Design review: a minibinder against a Myxococcia DjlA domain protein

The target was the co-chaperone DjlA N-terminal domain-containing protein from Myxococcia.

Target sequence: MINIRRATIFRLRDRLKETGARPSIVVASGDSVLARAGILPPEEAAAVQSIEPVLEMMFLMMAADGTLSEEERVVIRGAVRELTEGFVRSATINAMLTGYEEHLARDGQEARLDSIVATLGDDAPGAESAFILAAAVAFADEKIEDAENELLDTFAEKAGISEERANQLLDELEQDWKTES

Starting binder sequence: QSEKVERAVNILIKELRESGFFDGGGGGIFFDILFVLALVFFLIKSERRRRRREEREEEEEEEQ

Predicted starting complex, target first:
Amino acid sequence: MINIRRATIFRLRDRLKETGARPSIVVASGDSVLARAGILPPEEAAAVQSIEPVLEMMFLMMAADGTLSEEERVVIRGAVRELTEGFVRSATINAMLTGYEEHLARDGQEARLDSIVATLGDDAPGAESAFILAAAVAFADEKIEDAENELLDTFAEKAGISEERANQLLDELEQDWKTES
Amino acid sequence: QSEKVERAVNILIKELRESGFFDGGGGGIFFDILFVLALVFFLIKSERRRRRREEREEEEEEEQ
Repeated sequence: MINIRRATIFRLRDRLKETGARPSIVVASGDSVLARAGILPPEEAAAVQSIEPVLEMMFLMMAADGTLSEEERVVIRGAVRELTEGFVRSATINAMLTGYEEHLARDGQEARLDSIVATLGDDAPGAESAFILAAAVAFADEKIEDAENELLDTFAEKAGISEERANQLLDELEQDWKTES
Repeated sequence: QSEKVERAVNILIKELRESGFFDGGGGGIFFDILFVLALVFFLIKSERRRRRREEREEEEEEEQ
């Protein structure tokens, strides 16, 4: 049974809008995971480029808990296909996830965090949105585990989110989830 | 089983669409994609947690 209520989802969306979150698009090097998807229609490319650094951050949260299984990848691909009615193809998302897995294995977690922060640049609202969404993923375990907490702390440090601000964001997110249970 | 999670995700997407979540327009389709993906990852981790509890309970029963 799903325990996520509509009100909690709308509150998360509203909180992210309050941060002024607008994903920044930085023209990436030729090492972008999007290159694995081949030539993309311009509209699809724009969509996935704007979500890329935040999606990688959420991927790293999942990877800290365990390797993404094929069954889990099917769920992710199906959700994106259903949400976008095929606008963002399943093959594109699969290429991005495969690319994130390969880059993590090649470079290690810290290097991938550096890459995410570099892509976000000085976009403080974008960095906070990435932090909030990654933390929301972590809350599925009732409690943020040590590995997930270390990942969030390291991201905040690299992205210039103060310890006080990061704790405030986590407290507000926890309050939203707890109130809805 | 992945079929339960897939059904939950599809139901969630349909409920969000019917509730006007995507009609707000403020963040555009990009924010909608990010929100849905965060929720999907949340559900996947919740299923991982449920499986780990079941494994732990089975180990306790075997130790008796």

All structures and binding outcomes here were computed, and none was measured.

Design 1 changed N to S at position 10, in the binder's first helix, and G to S at position 28, in its second. Following these edits, the binder was predicted to bind more tightly. N10 had only grazed target E82, whereas S10 hydrogen-bonded to it. Position 28 made no lasting contact either way, though serine may have steadied the helix. Neither edit was tested alone, and both were carried forward in the template, the best design so far.

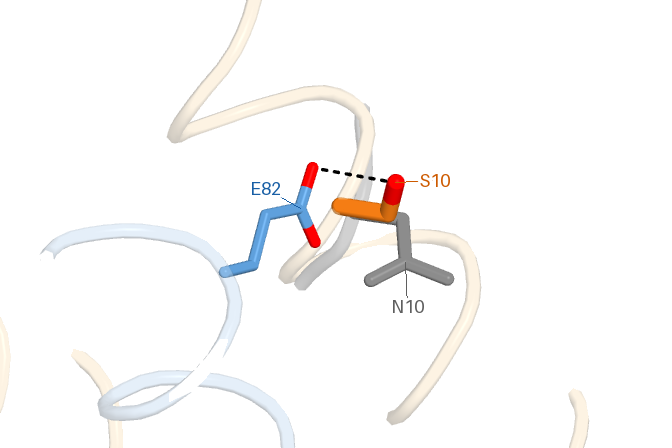
N to S at position 10 beside target E82, with the old side chain gray, the new one orange and target residues blue. Here and below, any dashes link polar atoms that lie close in one sampled model; the text goes by what most predictions agree on, which may be fewer bonds.

Design 2 changed S to G at position 46, in the second helix. The computed verdict was neutral, and the template stayed. Both residues merely brushed target A140, so the serine apparently contributed little.

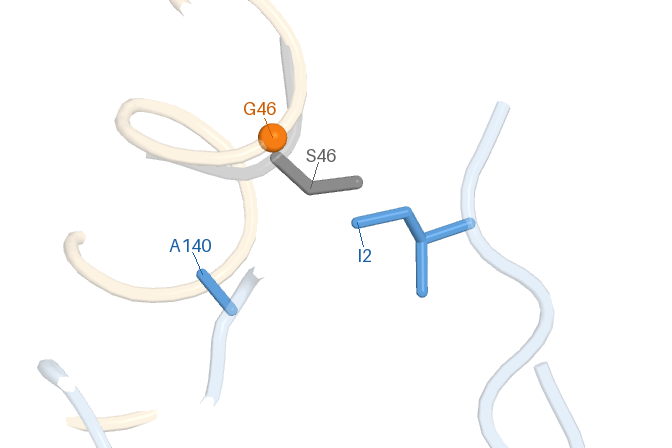
S to G at position 46, with target I2 and A140.

Design 3 changed F to A at position 42, also in the second helix. Relative to the template, this strengthened the predicted association, and it was kept. The phenylalanine had lain against target I4, F139, A140 and W177, while alanine reached only V137. The ring may have crowded this site, since the lost contacts alone did not explain a gain. Elsewhere, binder R17 formed a salt bridge with target E85.

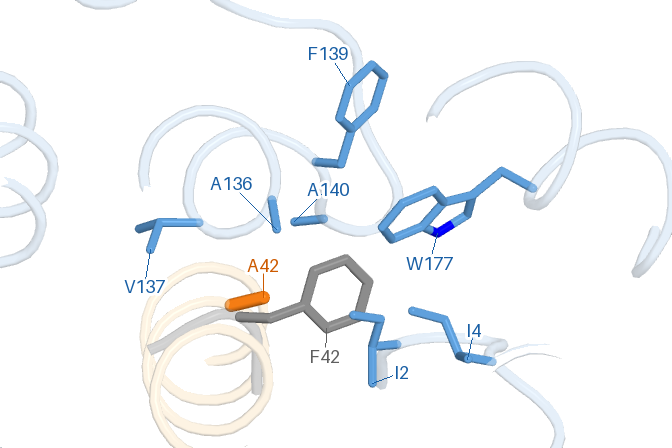
F to A at position 42, with target I2, I4, A136, V137, F139, A140 and W177.

Design 4 changed S to A at position 19, F to W at 30, L to Y at 43 and I to V at 44. This sequence bound more tightly in the model and became the template. At the end of the first helix, A19 gave up a hydrogen bond to target R6 but stayed against R6 and F10. In the second helix, the larger W30 added target I51 to its contacts with A47 and S50, and Y43 remained on target M1 and I2. The shorter V44 kept target E72 and V75 but lost M62 and I76. No single edit could be credited.

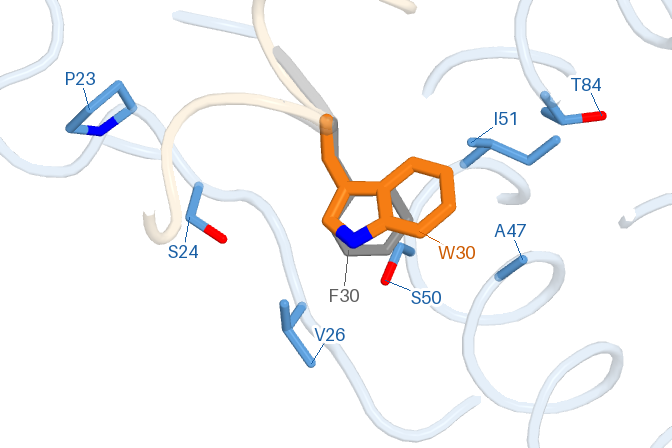
F to W at position 30, with target P23, S24, V26, A47, S50, I51 and T84.

Design 5 changed D to N at position 32, in the second helix. Binding was predicted to be looser, and the edit was dropped. The aspartate had formed salt bridges with target R13 and K17. Asparagine still touched R13 and hydrogen-bonded to K17, so losing the charge pairing plausibly explained the cost in this sequence.

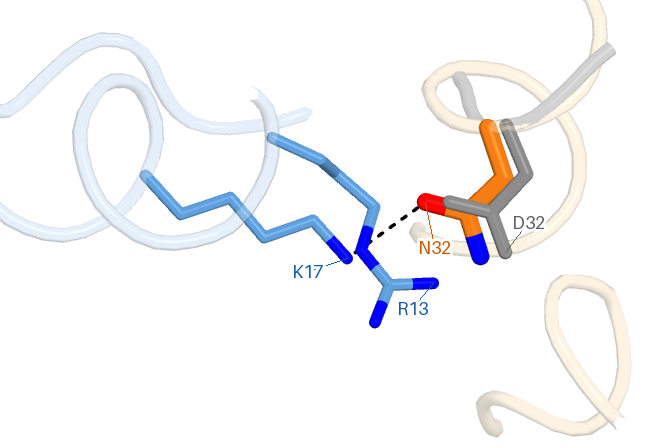
D to N at position 32, with target R13 and K17.

Design 6 changed S to T at position 2, D to E at 32, K to F at 45 and R to W at 48. Following these edits, predicted binding was far weaker, and all were discarded. Binder K45 had paired with target E148 and hydrogen-bonded to the A138 backbone. Binder R48 had paired with target D65 and E72 and bonded to the backbone of M62, G66 and T67. The aromatic replacements both leaned on target M62 but supplied none of this polar network, a likely source of the loss. In addition, E32 kept only target K17, T2 sat loosely near target E71, and the binder moved.

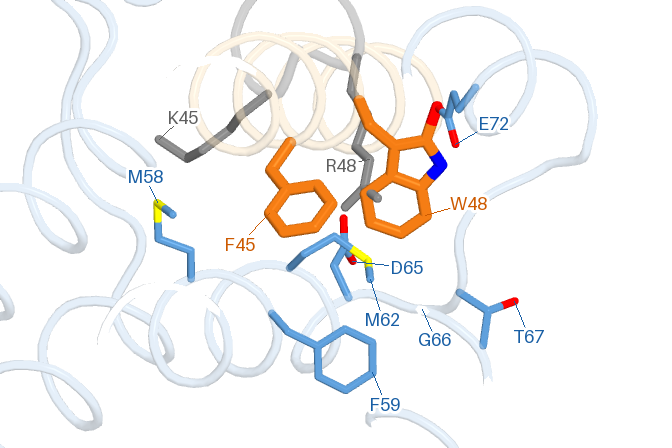
R to W at position 48 and K to F at 45, with target M58, F59, M62, D65, G66, T67 and E72.

Design 7 changed S to M at position 2, at the start of the first helix. The modelled effect was neutral, and serine stayed. Methionine extended the contact from target E71 to E72 and V75, but binder E6 lost target V74 and V75, perhaps offsetting it.

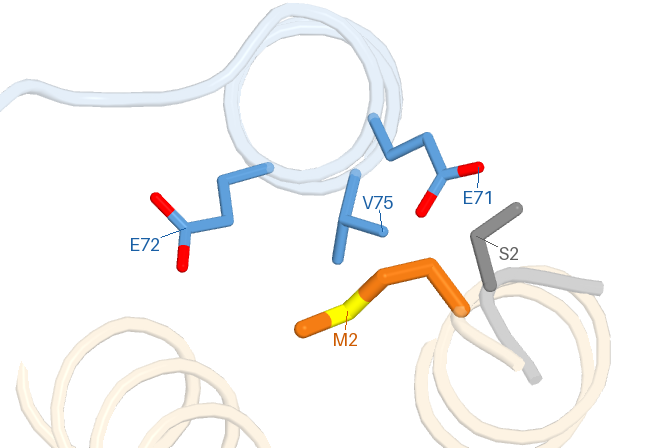
S to M at position 2, with target E71, E72 and V75.

Design 8 changed W to L at position 30 and L to H at 34. Relative to the template, the pair left the predicted association about the same, and it was not adopted. Leucine lost the ring's hold on target A47, S50 and I51, only skimming S24 to V26 and S50. Histidine lost target I51, kept V54 and hydrogen-bonded to the S50 backbone. This patch seemed tolerant, though the edits might have compensated for each other.

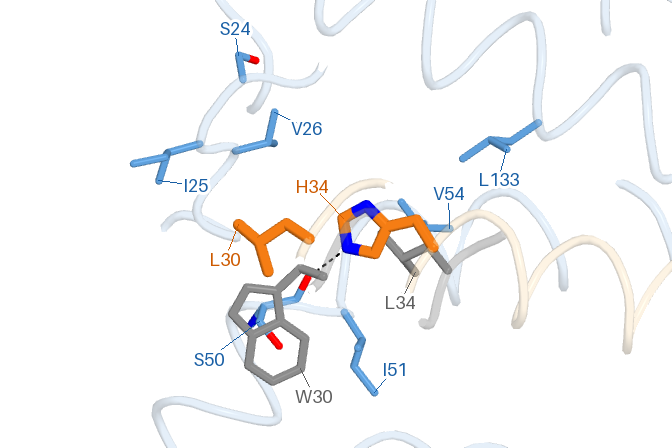
L to H at position 34 and W to L at 30, with target S24, I25, V26, S50, I51, V54 and L133.

Design 9 changed L to A at position 16, in the first helix, and F to V at 21, in the connecting loop. This sequence bound more loosely in the model and was set aside. A16 no longer reached target I9. V21 retained the backbone hydrogen bond to target R13 but lost the ring's packing against I9, F10 and R13. Together, the smaller side chains probably left this hydrophobic patch poorly covered.

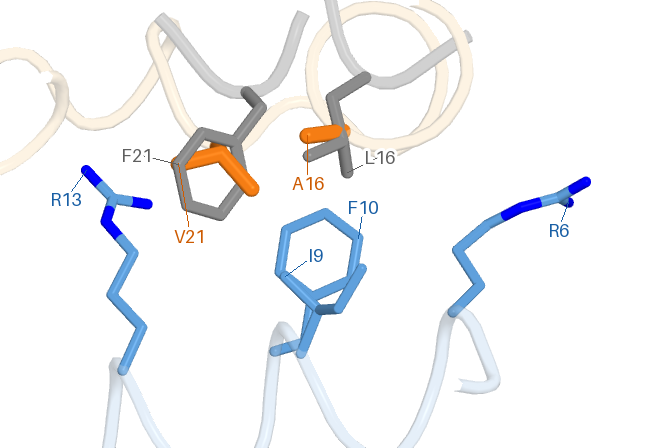
F to V at position 21 and L to A at 16, with target R6, I9, F10 and R13.

Design 10 changed D to N at position 32 and Y to M at 43. Predicted binding was about level with the template, which stayed. N32 again traded its salt bridges for a hydrogen bond to target K17. M43 kept target M1 but lost I2, while binder V5 and A8 gained contact with M1. That rearrangement may have offset the loss seen in design 5, but methionine was not tested alone.

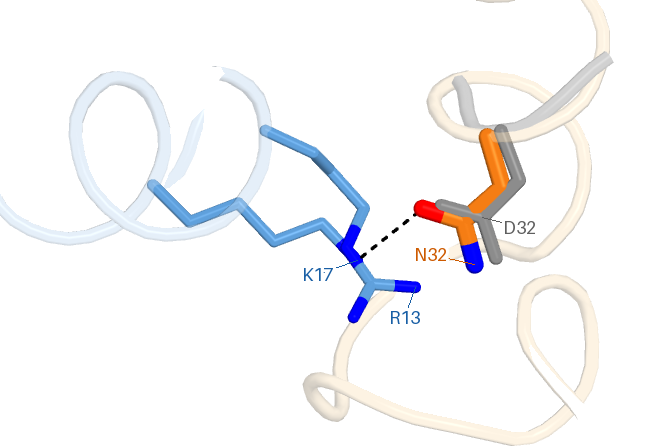
D to N at position 32, with target R13 and K17.

Design 11 changed F to H at position 21 and R to H at 53. Following these edits, the binder was expected to bind far less tightly, and neither was kept. The more polar ring at 21 lost target I9, F10 and R13, including the backbone hydrogen bond, and the binder settled differently. Position 53, in the second helix, had no persistent contact before or after, making the loop edit the likelier cause.

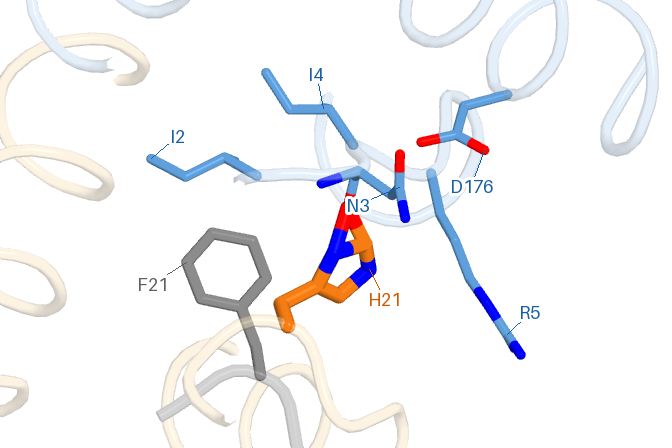
F to H at position 21, with the old binder laid onto the new pose and target I2, N3, I4, R5 and D176 drawn.

Design 12 changed I to R at position 33, L to F at 34, L to I at 37 and L to W at 39, all in the second helix. The computed verdict was strongly destabilizing, and the template stood. R33 added a salt bridge to target E85 and a bond to the L83 backbone. F34 newly reached target P23 and I25, and W39 reached I4 and T8. However, I37 lost target M58 and V80, keeping only L83. Poorer packing there or crowding by the larger residues may have outweighed the additions.

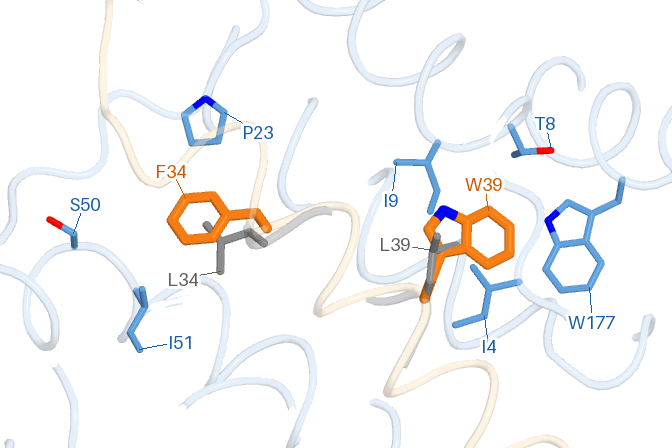
L to F at position 34 and L to W at 39, with target I4, T8, I9, P23, S50, I51 and W177.

Design 13 changed L to K at position 16 and F to M at 21. Relative to the template, these edits greatly weakened the predicted association and were dropped. The binder repositioned, with K16 leaving target I9 for L83 and a salt bridge to E85. M21 lost target I9 and F10 and only brushed R13. The new charge pair apparently could not replace the hydrophobic anchor.

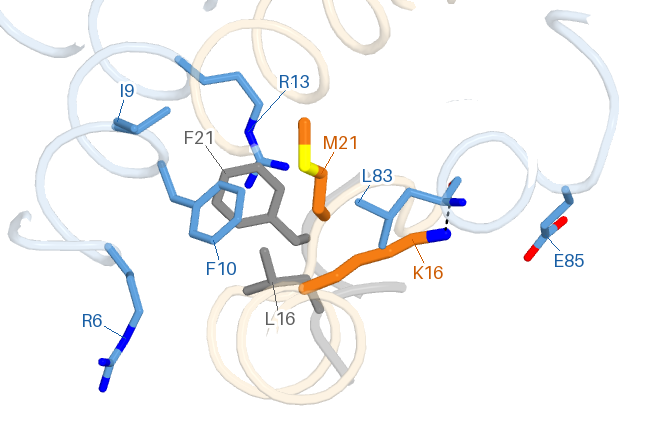
L to K at position 16 and F to M at 21, with target R6, I9, F10, R13, L83 and E85.

Design 14 changed V to T at position 9, I to V at 13, D to S at 32 and A to N at 42. This sequence bound far more loosely in the model and was discarded. In an altered pose, T9 moved from target A79 to L83, V13 lost target A79, E82 and L83, and S32 lost its salt bridges. N42 left target M1 and hydrogen-bonded to the backbone of A136 and F139. Lost packing and charge pairing were both plausible causes.

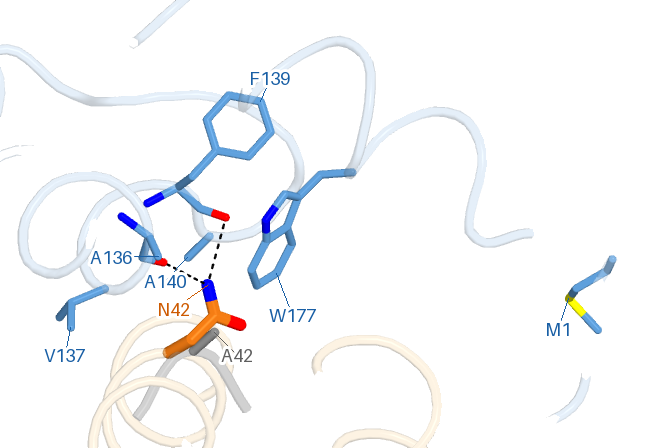
A to N at position 42, with target M1, A136, V137, F139, A140 and W177.

Design 15 changed I to Q at position 11, in the first helix. Predicted binding was essentially indistinguishable from the template's, so isoleucine stayed. Neither side chain engaged the target, which likely explained the tolerance.

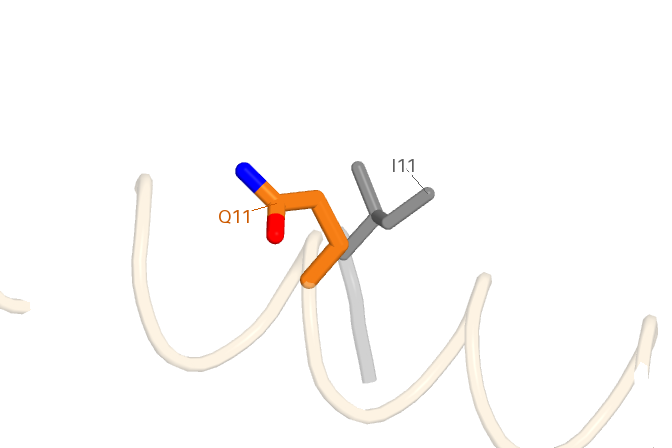
I to Q at position 11, with no target residue close enough to be drawn.

The best overall was design 4, which carried S10, A19, S28, W30, A42, Y43 and V44. It had a confidently modelled interface and was predicted to bind far better than the start.

Final binder sequence: QSEKVERAVSILIKELREAGFFDGGGGSIWFDILFVLALVFAYVKSERRRRRREEREEEEEEEQ

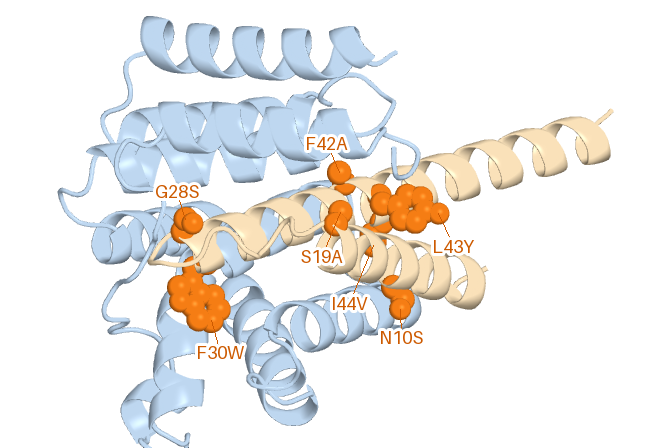
The final complex, with the target pale blue, the binder pale orange and side chains that differ from the start as orange spheres.

For this target, the predictions favored a hydrophobic core flanked by matched charges. The core included binder L16 and F21 on the target's I9 patch, V9 and I13 near target A79, and L37 and F41 against target M58, although F41 was never varied. Among the charges, they favored basic K45 and R48 facing target E148, D65 and E72, and, less firmly, acidic D32 facing target R13 and K17. Much of this rested on grouped edits. The clearest isolated gain was a small side chain at binder position 42, while positions 2, 11 and 46 tolerated the substitutions tried. The predictions argued against shrinking or adding polarity to the 16 and 21 pair, replacing the basic pair with aromatics, or loading the middle of the second helix with bulk, even where that added contacts.